# Fitting a helical minibinder to an HNH endonuclease

How can a small protein cover a largely hydrophobic surface while accommodating the polar groups around it? That is the problem posed by this site on an HNH endonuclease, where a helix rich in alanine and other nonpolar residues lies beside strands and loops. The binder is a 79-residue minibinder that presents three helices to it.

Target sequence: MSKRRHEVVTRERLMEVLDYNKETGIFTWKKKLSARGAVGKVAGTISYGYNAINIDGVRYFAHRLAWLYVYGEWPKQEIDHIDRNRRNNAISNLRDVSRVVNALNVGPRNSNAGIKGVTFCQARNQWQAQINVSGKNITLGRFNTIDEAAIAYKAANMVADHLLSR

Starting binder: MLFKNFEELSKFFGKLLKEKLKSKSPKEVHKEFKEAIKKAVKEFLKENKDLSKAQKKVLKRFAKNMNKQIKKFLKEYKQ

In silico complex, binder last:
């Protein structure tokens, strides 16, 4: 789903009431919205391991607010924390799963097996890309994230292009 | 030429390696792949100047591993 039912705050309102540091992932209040809040105070409480922030009576996950703040739109699907630390909401640590899936030319929302030629190895907790030559597998690389696999995919295409230039 | 997915790339590289080995030594084929990987890395970096340090590390690690694995395959080919 591209937008959750309760995701109603606008980017403009978000930026009016909160300041977001892209490098630290920390939100701080610019306005006092409740008796408990204070200007300059770090926003959010931990809920099920995620940082959550109340804005105008609605509770949001901080990682989804960070995406809206930086990119001007809500994430289209789930946000993945690249380092697997749910409290690290620096924008460089966040990835919308749908954007990586599209870049890897994977079909509409499907299982981990939907990325052709890239498999997730649960034993290693890594994505693995390989090619098969005459029944032998050649491992091109292992990656901690789908974004890293997308880099490898694009690089492999460029290798192919250079080999085809004759 | 942009392939549709990694599976098609895999089939292409497999077919290409076999075809080149029909007329060239494993050493010559490895040299061609090594040069193509070098050129691809240079081109990728030129076209994507805003890559993070982590993304550059991934690219370089991929290139090094691909070259190592192709070399290993070619050493074992026709054994």
């Amino acid at each position: 789903m591209s937008k959750r039912r309760h995701e109603v705050v606008t980017r403009e309102r978000l930026m009016e009431v909160l300041d977001y540091n892209k490098e630290t992932g920390i939100f701080t209040w610019k306005k006092k919205l409740s008796a408990r809040g204070a200007v300059g105070k770090v926003a959010g409480t931990i809920s099920y391991g995620y940082n959550a922030i109340n804005i105008d009576g609605v509770r949001y996950f901080a990682h989804r607010l960070a995406w809206l703040y930086v990119y001007g739109e809500w994430p289209k699907q789930e946000i993945d924390h690249i380092d697997r630390n749910r409290r690290n909401n620096a924008i460089s640590n966040l990835r919308d799963v749908s954007r990586v899936v599209n870049a890897l030319n994977v079909g509409p929302r499907n299982s981990n097996a939907g990325i052709k030629g890239v498999t997730f190895c649960q034993a290693r907790n890594q994505w693995q890309a390989q090619i098969n030559v005459s029944g032998k597998n050649i491992t091109l690389g292992r990656f901690n994230t789908i974004d890293e696999a997308a880099i490898a995919y694009k690089a492999a295409n460029m290798v192919a292009d250079h080999l085809l230039s004759r | 030429m942009l392939f549709k997915n990694f599976e098609e790339l895999s089939k292409f590289f497999g077919k290409l390696l076999k075809e080149k080995l029909k007329s060239k030594s494993p050493k010559e084929v490895h040299k061609e792949f090594k040069e193509a990987i070098k050129k691809a890395v240079k081109e990728f970096l030129k076209e994507n100047k805003d890559l993070s340090k982590a993304q550059k590390k991934v690219l370089k690690r991929f290139a090094k591993n691909m070259n190592k694995q192709i070399k290993k395959f070619l050493k074992e080919y026709k054994q």

All structures and outcomes here are computed predictions, and none comes from an experiment. In each round a script makes substitutions in the parent, the best binder so far, and only a superior variant replaces it. Substitutions are always in the binder, and the residues they touch are the target's.

## Round 1

Q: What do M1Q, N5F, F33R and L59H do together? Met1 hydrogen-bonds through its backbone to target Asp161 and touches Leu164, Asn5 touches Lys116, Phe33 meets Leu163, and Leu59 meets Ile151.

A: The variant is far inferior by the score and has no reliable pose. Polar replacements for Phe33 and Leu59 may suit their hydrophobic partners poorly, though neither is tested alone.

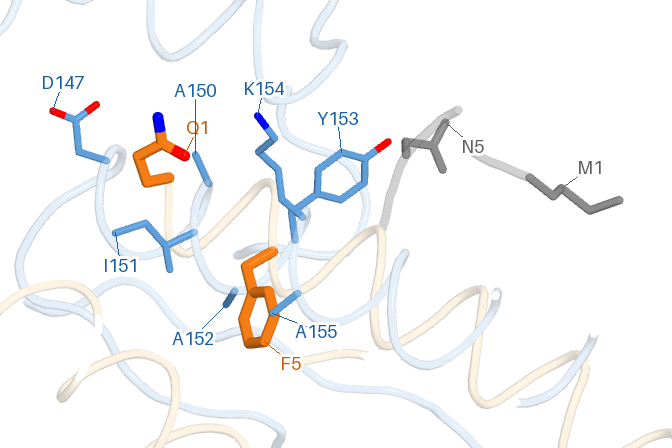
N5F and M1Q with target residues Asp147 and Ala150 to Ala155; close-ups show old side chains in gray, new ones in orange and the target in blue. Dashes in these pictures mark polar contacts in a single prediction; a bond that most other predictions lack is treated as absent in the text.

## Round 2

Q: How does the combination K4S, N5K, L9F and N65L fare? Lys4 grazes target Tyr153, and Asn5 touches Lys116. Leu9 rests against Tyr153, Ala156 and Asn157, while Asn65 hydrogen-bonds to the backbone of Thr139 and Leu140.

A: By the score it is much inferior, and its placement is uncertain. Leucine cannot make the asparagine's hydrogen bonds, and phenylalanine may crowd position 9; either could contribute.

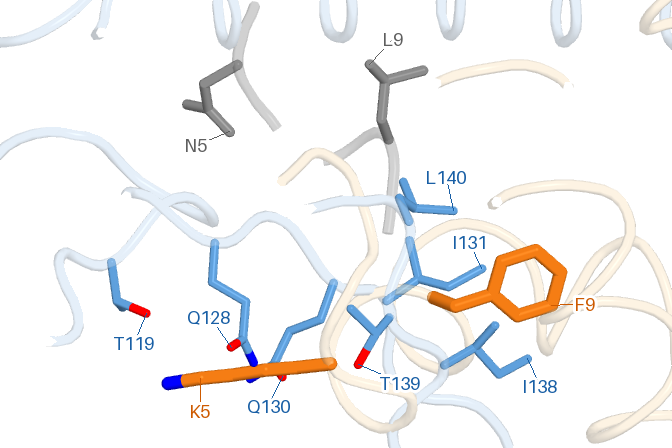
N5K and L9F, with target residues including Gln130, Ile131, Thr139 and Leu140.

## Round 3

Q: What follows from L2F, E7R, S10D and A36V? Leu2 brushes target Asn157, Glu7 brushes Lys116 and Gly117, and Ser10 lies lightly along Gln130 to Asn132. Ala36 sits against Leu163.

A: The result is inferior by the score. With no dependable pose, the cause stays open, although Arg7 might be repelled by target Lys116.

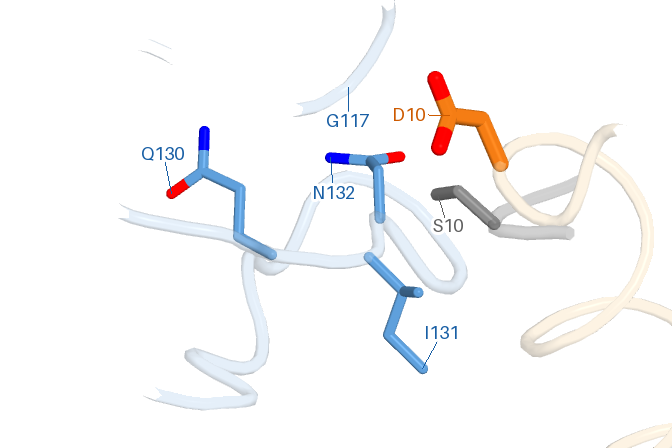
S10D with target Gly117, Gln130, Ile131 and Asn132.

## Round 4

Q: What happens with M1Q, F13Y and M66F? Met1 contacts target Asp161 and Leu164. Phe13, in helix 1, lies among Ile131, Ala156, Val159, Ala160 and Leu163, and Met66, in helix 3, touches Leu140 and Val159.

A: This variant is superior by the score and becomes the parent. The pose shifts. Tyr13 touches target Ile131, Val133 and Ala160 and hydrogen-bonds to the backbone of Ala156 and Ala160. Phe66 adds Ile138 to its partners, while Gln1 makes only glancing contacts. Tyrosine plausibly helps by offering both a nonpolar ring and a hydroxyl, but the three substitutions share the credit.

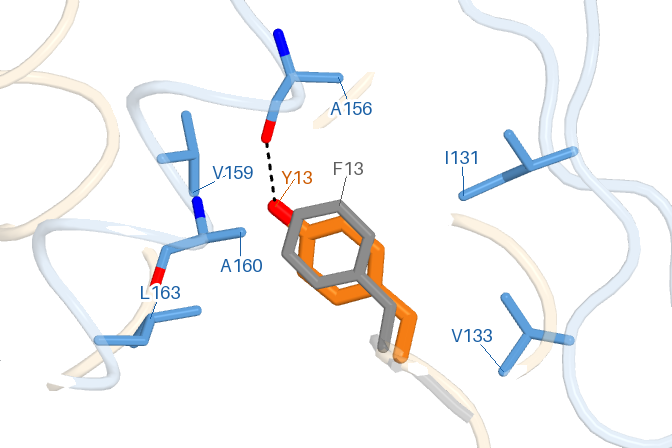
F13Y among target Ile131, Val133, Ala156, Val159, Ala160 and Leu163.

## Round 5

Q: What does F33Y do on its own? Phe33, in helix 2, lies against target Leu163.

A: One added hydroxyl leaves the design far inferior by the score, without a trustworthy pose. The hydroxyl may lack room or a polar partner here, either at the interface or within the binder.

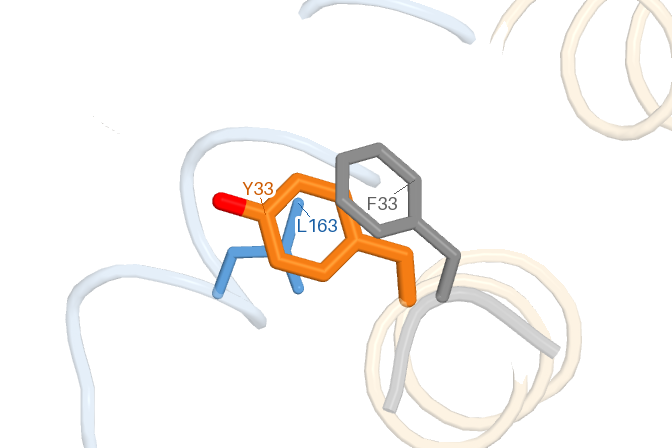
F33Y beside target Leu163.

## Round 6

Q: How do K4Q, F6Y and K18F compare with the parent? Lys4 makes a backbone hydrogen bond to target Asn157. Phe6 touches Lys116, Gly117, Gln130, Ile131 and Tyr153, and Lys18 has no lasting contact.

A: The score rates the trio inferior. Gln4 lacks the hydrogen bond, and Phe18 remains off the interface. Tyr6 keeps target Gly117 and Tyr153 but trades its other partners for Ala129 and Leu140, which suggests that the hydroxyl unseats the ring.

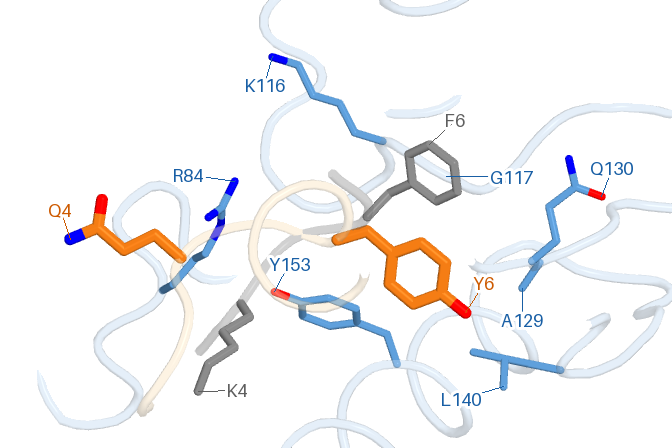
F6Y and K4Q, with target residues including Arg84, Gly117, Ala129, Leu140 and Tyr153.

## Round 7

Q: What comes of I37V, E43L and F62I? Ile37 touches target Val159, and Glu43 lies along Met158 and hydrogen-bonds to His162. Phe62 spans Leu140, Ala152, Ala155, Ala156 and Val159.

A: The design is inferior by a wide margin in the score, and no pose is convincing. Leu43 cannot hydrogen-bond through its side chain, and isoleucine probably covers the flat alanine patch less well than a ring does.

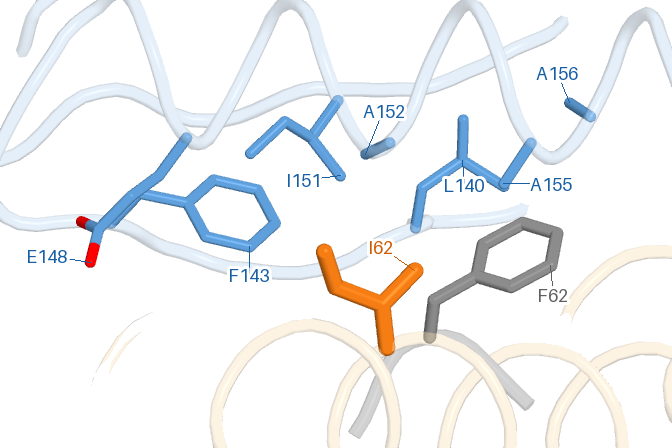
F62I with target residues including Leu140, Ala152, Ala155 and Ala156.

## Round 8

Q: What is the effect of G14E, L16K and E43Q? Gly14 skims target Val133 and Ser134, Leu16 rests on Leu163, and Glu43 engages Met158 and His162.

A: Together they prove inferior by the score. Gln43 preserves both contacts, and Glu14 touches target Val133 and gains a hydrogen bond to Ser134. Lys16, however, only grazes Leu163 and Leu164, so lost hydrophobic cover may outweigh the new bond.

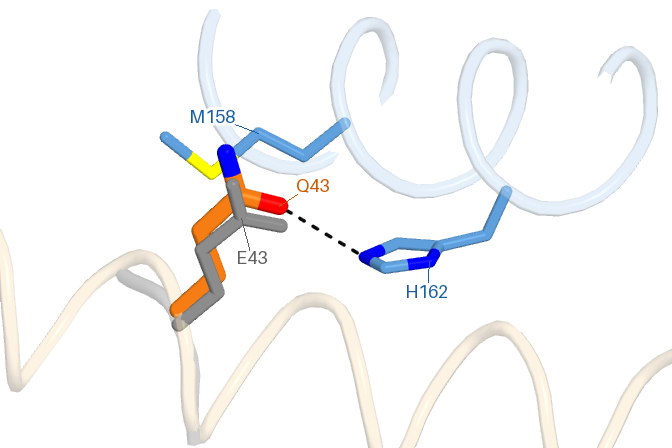
E43Q with target Met158 and His162.

## Round 9

Q: Where does Q55E lead? Gln55, in helix 3, touches target Ile151.

A: It leads to a design inferior by the score. Glu55 keeps that contact and forms salt bridges with target Arg95 and Arg99. Other contacts rearrange, with some gains but the loss of binder Leu9 on Ile131, Ser10 on Asn132 and Phe62 on Val159. The salt bridges may come at the expense of central packing.

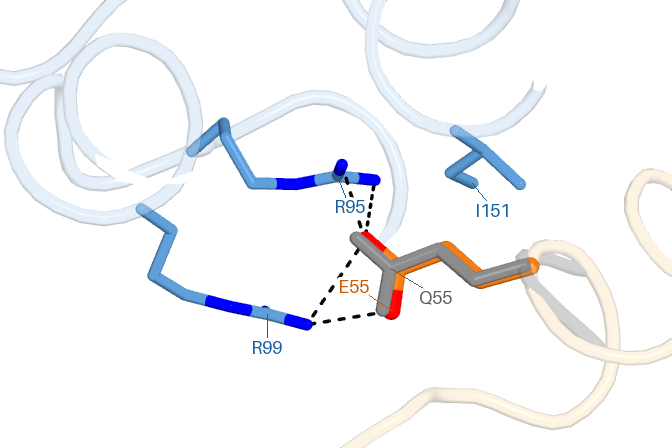
Q55E with target Arg95, Arg99 and Ile151.

## Round 10

Q: How does the binder respond to E7D, K20E and F44Q? Glu7 is at the fringe of target Lys116, and Lys20 at the fringe of Leu163. Phe44 covers Ile151, Lys154, Ala155 and Met158.

A: The score marks it as greatly inferior. Asp7 forms a salt bridge with target Lys116 and Glu20 loses contact, while Gln44 retains only Met158. Binder Glu43 also loses its bond to His162. Removing the ring's broad nonpolar surface is the likeliest cost.

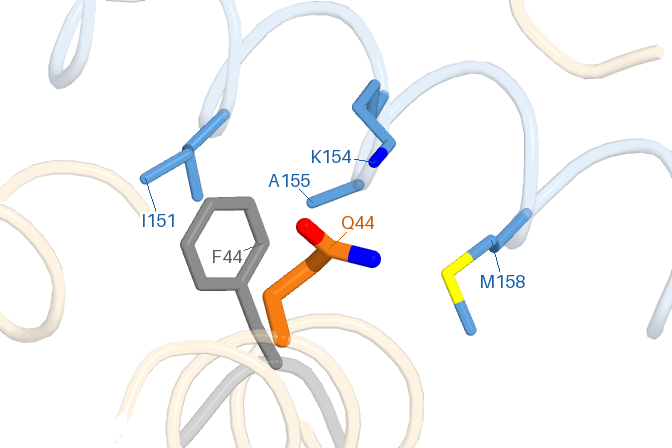
F44Q with target Ile151, Lys154, Ala155 and Met158.

## Round 11

Q: What does A40Y change? Ala40, in helix 2, sits against target Met158 and Val159.

A: This single substitution is far inferior by the score, and the complex cannot be placed with confidence. The two helices probably approach too closely here to admit a large side chain.

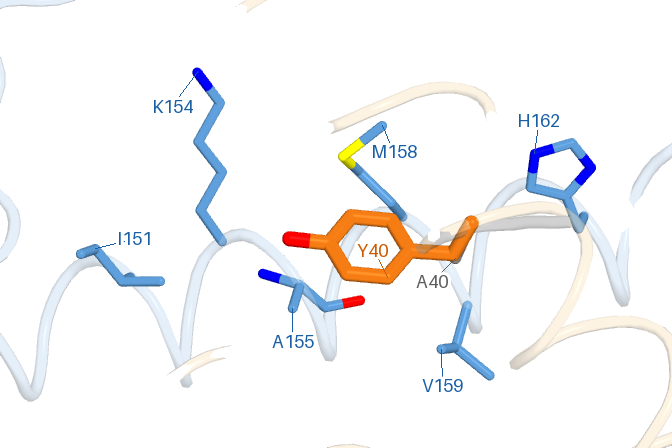
A40Y with target residues including Met158, Val159 and His162.

## Round 12

Q: What about L17R, A40L and F73V? Leu17 lightly touches target Val133, Ala40 meets Met158 and Val159, and Phe73 lies on Val133, Ser134 and Lys136.

A: The outcome is strongly inferior by the score, with the pose unresolved. Crowding at position 40 would agree with round 11, though the new charge at 17 or the missing ring at 73 could also matter.

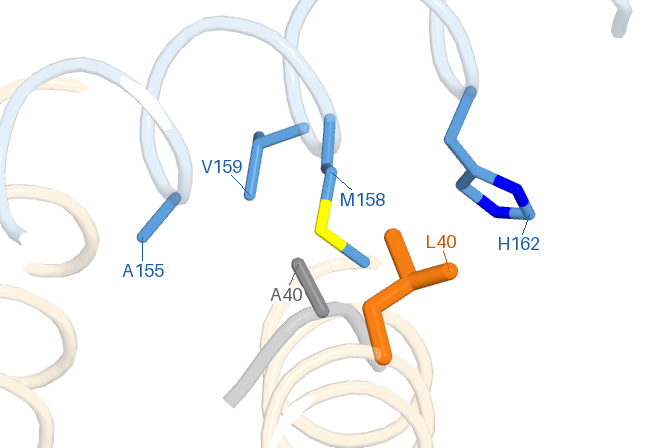
A40L with target Ala155, Met158, Val159 and His162.

## Round 13

Q: How do Y13T, E32K, E47L and A54Q perform? Tyr13 touches target Ile131, Val133 and Ala160 and makes two hydrogen bonds to the target backbone. Glu32 brushes Leu163, Ala54 brushes Glu148, and Glu47 has no persistent partner.

A: They are much inferior by the score and yield no settled pose. Tyr13 is the only well-connected residue of the four, making it the main suspect: threonine has a hydroxyl but lacks the ring's reach and surface.

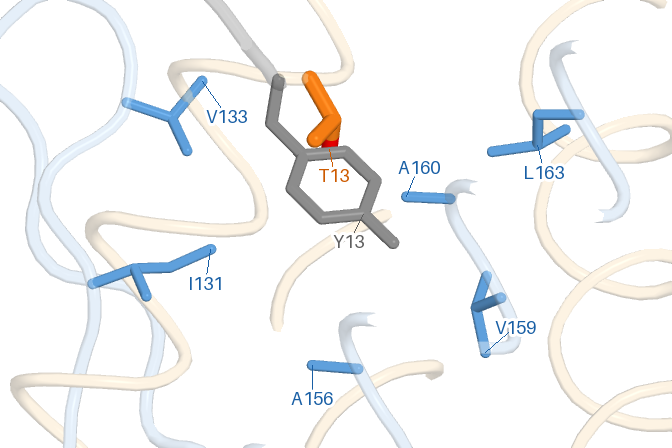
Y13T with target residues including Ile131, Val133, Ala156 and Ala160.

## Round 14

Q: What does F73Y do alone? Phe73, in helix 3, touches target Val133, Ser134 and Lys136.

A: By the score the variant is superior, so it takes over as the parent. Tyr73 keeps target Val133 and Lys136 and exchanges Ser134 for Ile138. Elsewhere, binder Glu7 gains a salt bridge with Lys116. No hydrogen bond appears for the hydroxyl, so the benefit may lie in how the ring settles on the strands.

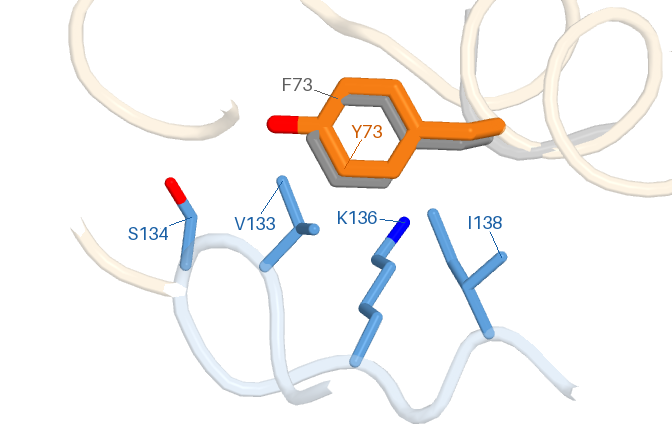
F73Y with target Val133, Ser134, Lys136 and Ile138.

## Round 15

Q: What results from the charge reversal K39E? Lys39, in helix 2, touches target His162 and lies near the positive Arg166.

A: The reversal is inferior by the score. Glu39 still touches His162 but forms no salt bridge with Arg166. Binder Lys4 loses its backbone bond to target Asn157, and Tyr13 loses Val133. The local contacts do not explain the result.

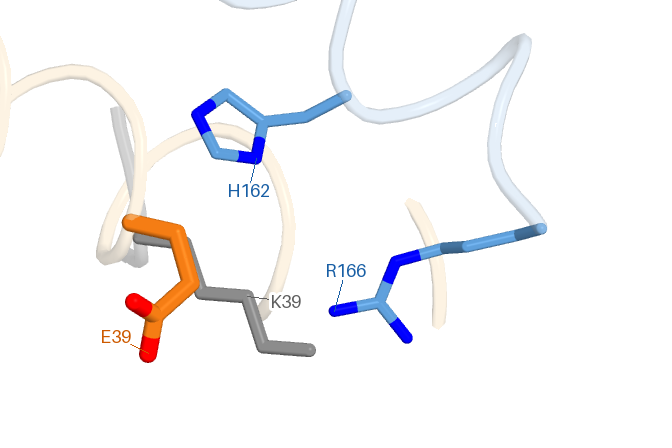
K39E with target His162 and Arg166.

## Round 16

Q: How do F12Y, L16A, Y73M and E76M work out? Phe12 touches target Ala160 and Leu164, and Leu16 touches Leu163. Tyr73 lies on Val133, Lys136 and Ile138, while Glu76 forms a salt bridge with Lys136.

A: The variant comes out far inferior by the score and lacks a credible pose. It gives up a ring, a salt bridge and most of a leucine side chain, so several losses may add up.

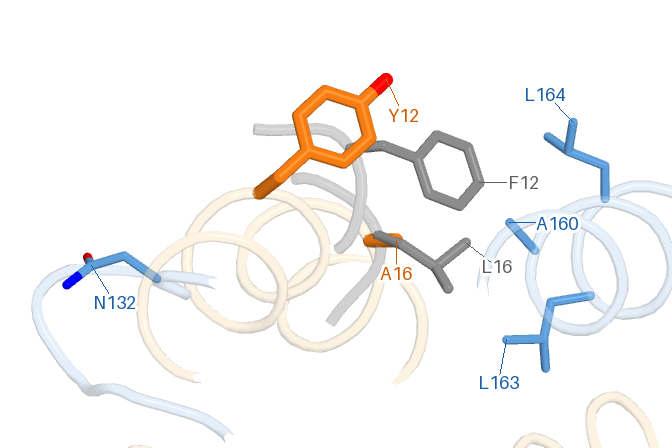
F12Y and L16A with target Asn132, Ala160, Leu163 and Leu164.

## Round 17

Q: What follows from K24M, I37T, V58A and Q69G? Lys24, in a loop, has no regular target contact. Ile37 touches target Val159, Val58 touches Phe143, Glu148 and Ile151, and Gln69 touches Ile138.

A: The combination is superior by the score, and all four substitutions pass into the new parent. Met24 stays off the interface, Thr37 keeps Val159, Ala58 loses only Ile151, and Gly69 merely grazes Ile138. Binder Phe3, Glu32 and Asn65 gain packing on target Asn105, Leu163 and Thr139, respectively, while Tyr13 and Phe66 lose some. Smaller side chains may let the helices settle better, but no substitution is isolated.

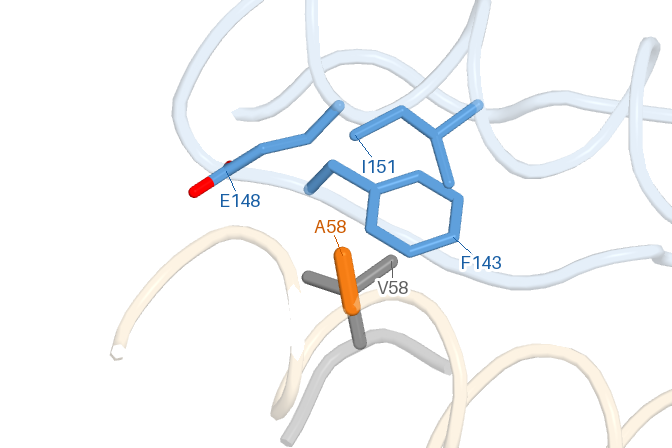
V58A with target Phe143, Glu148 and Ile151.

## Round 18

Q: What do F6Y, E32P, E43D and F62R produce? Phe6 touches target Lys116, Gly117, Gln130 to Asn132 and Tyr153. Glu32 meets Leu163, Glu43 engages Met158 and His162, and Phe62 covers Leu140, Val159 and the alanine patch.

A: The score finds this design far inferior, and its pose is unreliable. Arginine brings charge to a nonpolar patch, proline can disrupt helix 2, and aspartate may fall short of target His162. Their separate effects are unknown.

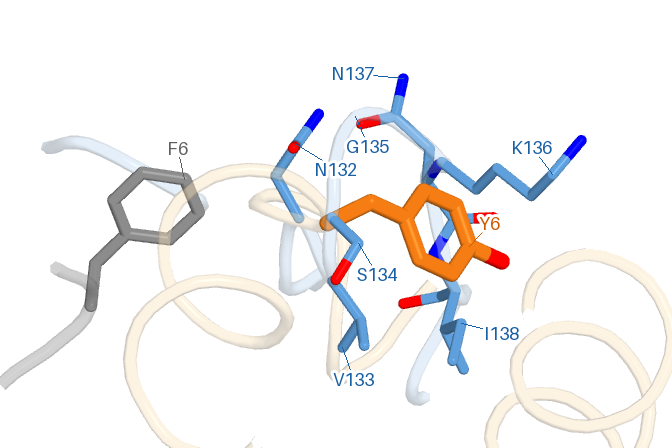
F6Y with target residues Asn132 to Ile138.

## What this target wants from a binder

The best design comes from round 17 and carries M1Q, F13Y, K24M, I37T, V58A, M66F, Q69G and F73Y. It is far superior to the start by the score, and its interface is predicted with confidence.

Final binder: QLFKNFEELSKFYGKLLKEKLKSMSPKEVHKEFKEATKKAVKEFLKENKDLSKAQKKALKRFAKNFNKGIKKYLKEYKQ

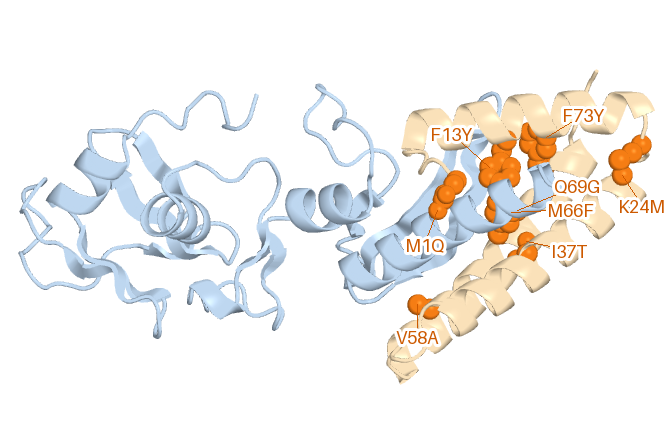
The whole final complex, with the target pale blue, the binder pale orange and side chains that differ from the start as orange spheres.

The predictions favor broad nonpolar cover of the target helix from Ile151 to Leu164. Binder Phe44 and Phe62 supply much of it, supported by Leu9, Phe12, Leu16 and Phe33, while Phe6 reaches the neighboring loop and strand. Position 40 appears to need a small side chain, and the best design also has small ones at 58 and 69.

Tyrosine is favored at binder position 73, on the target strands, and appears to suit 13, where it hydrogen-bonds to the target backbone. Polar contacts complete the interface: binder Glu43 with target His162, Glu7 with Lys116, and Glu76 with Lys136.

The predictions argue against a hydroxyl on binder Phe33, bulk at 40, and glutamate at 39 or 55. Less certainly, because those substitutions come in groups, they disfavor tyrosine at 6, replacing Leu16, and removing the rings at 13, 44, 62 or 73. Above all, they discourage trading hydrophobic packing for extra salt bridges.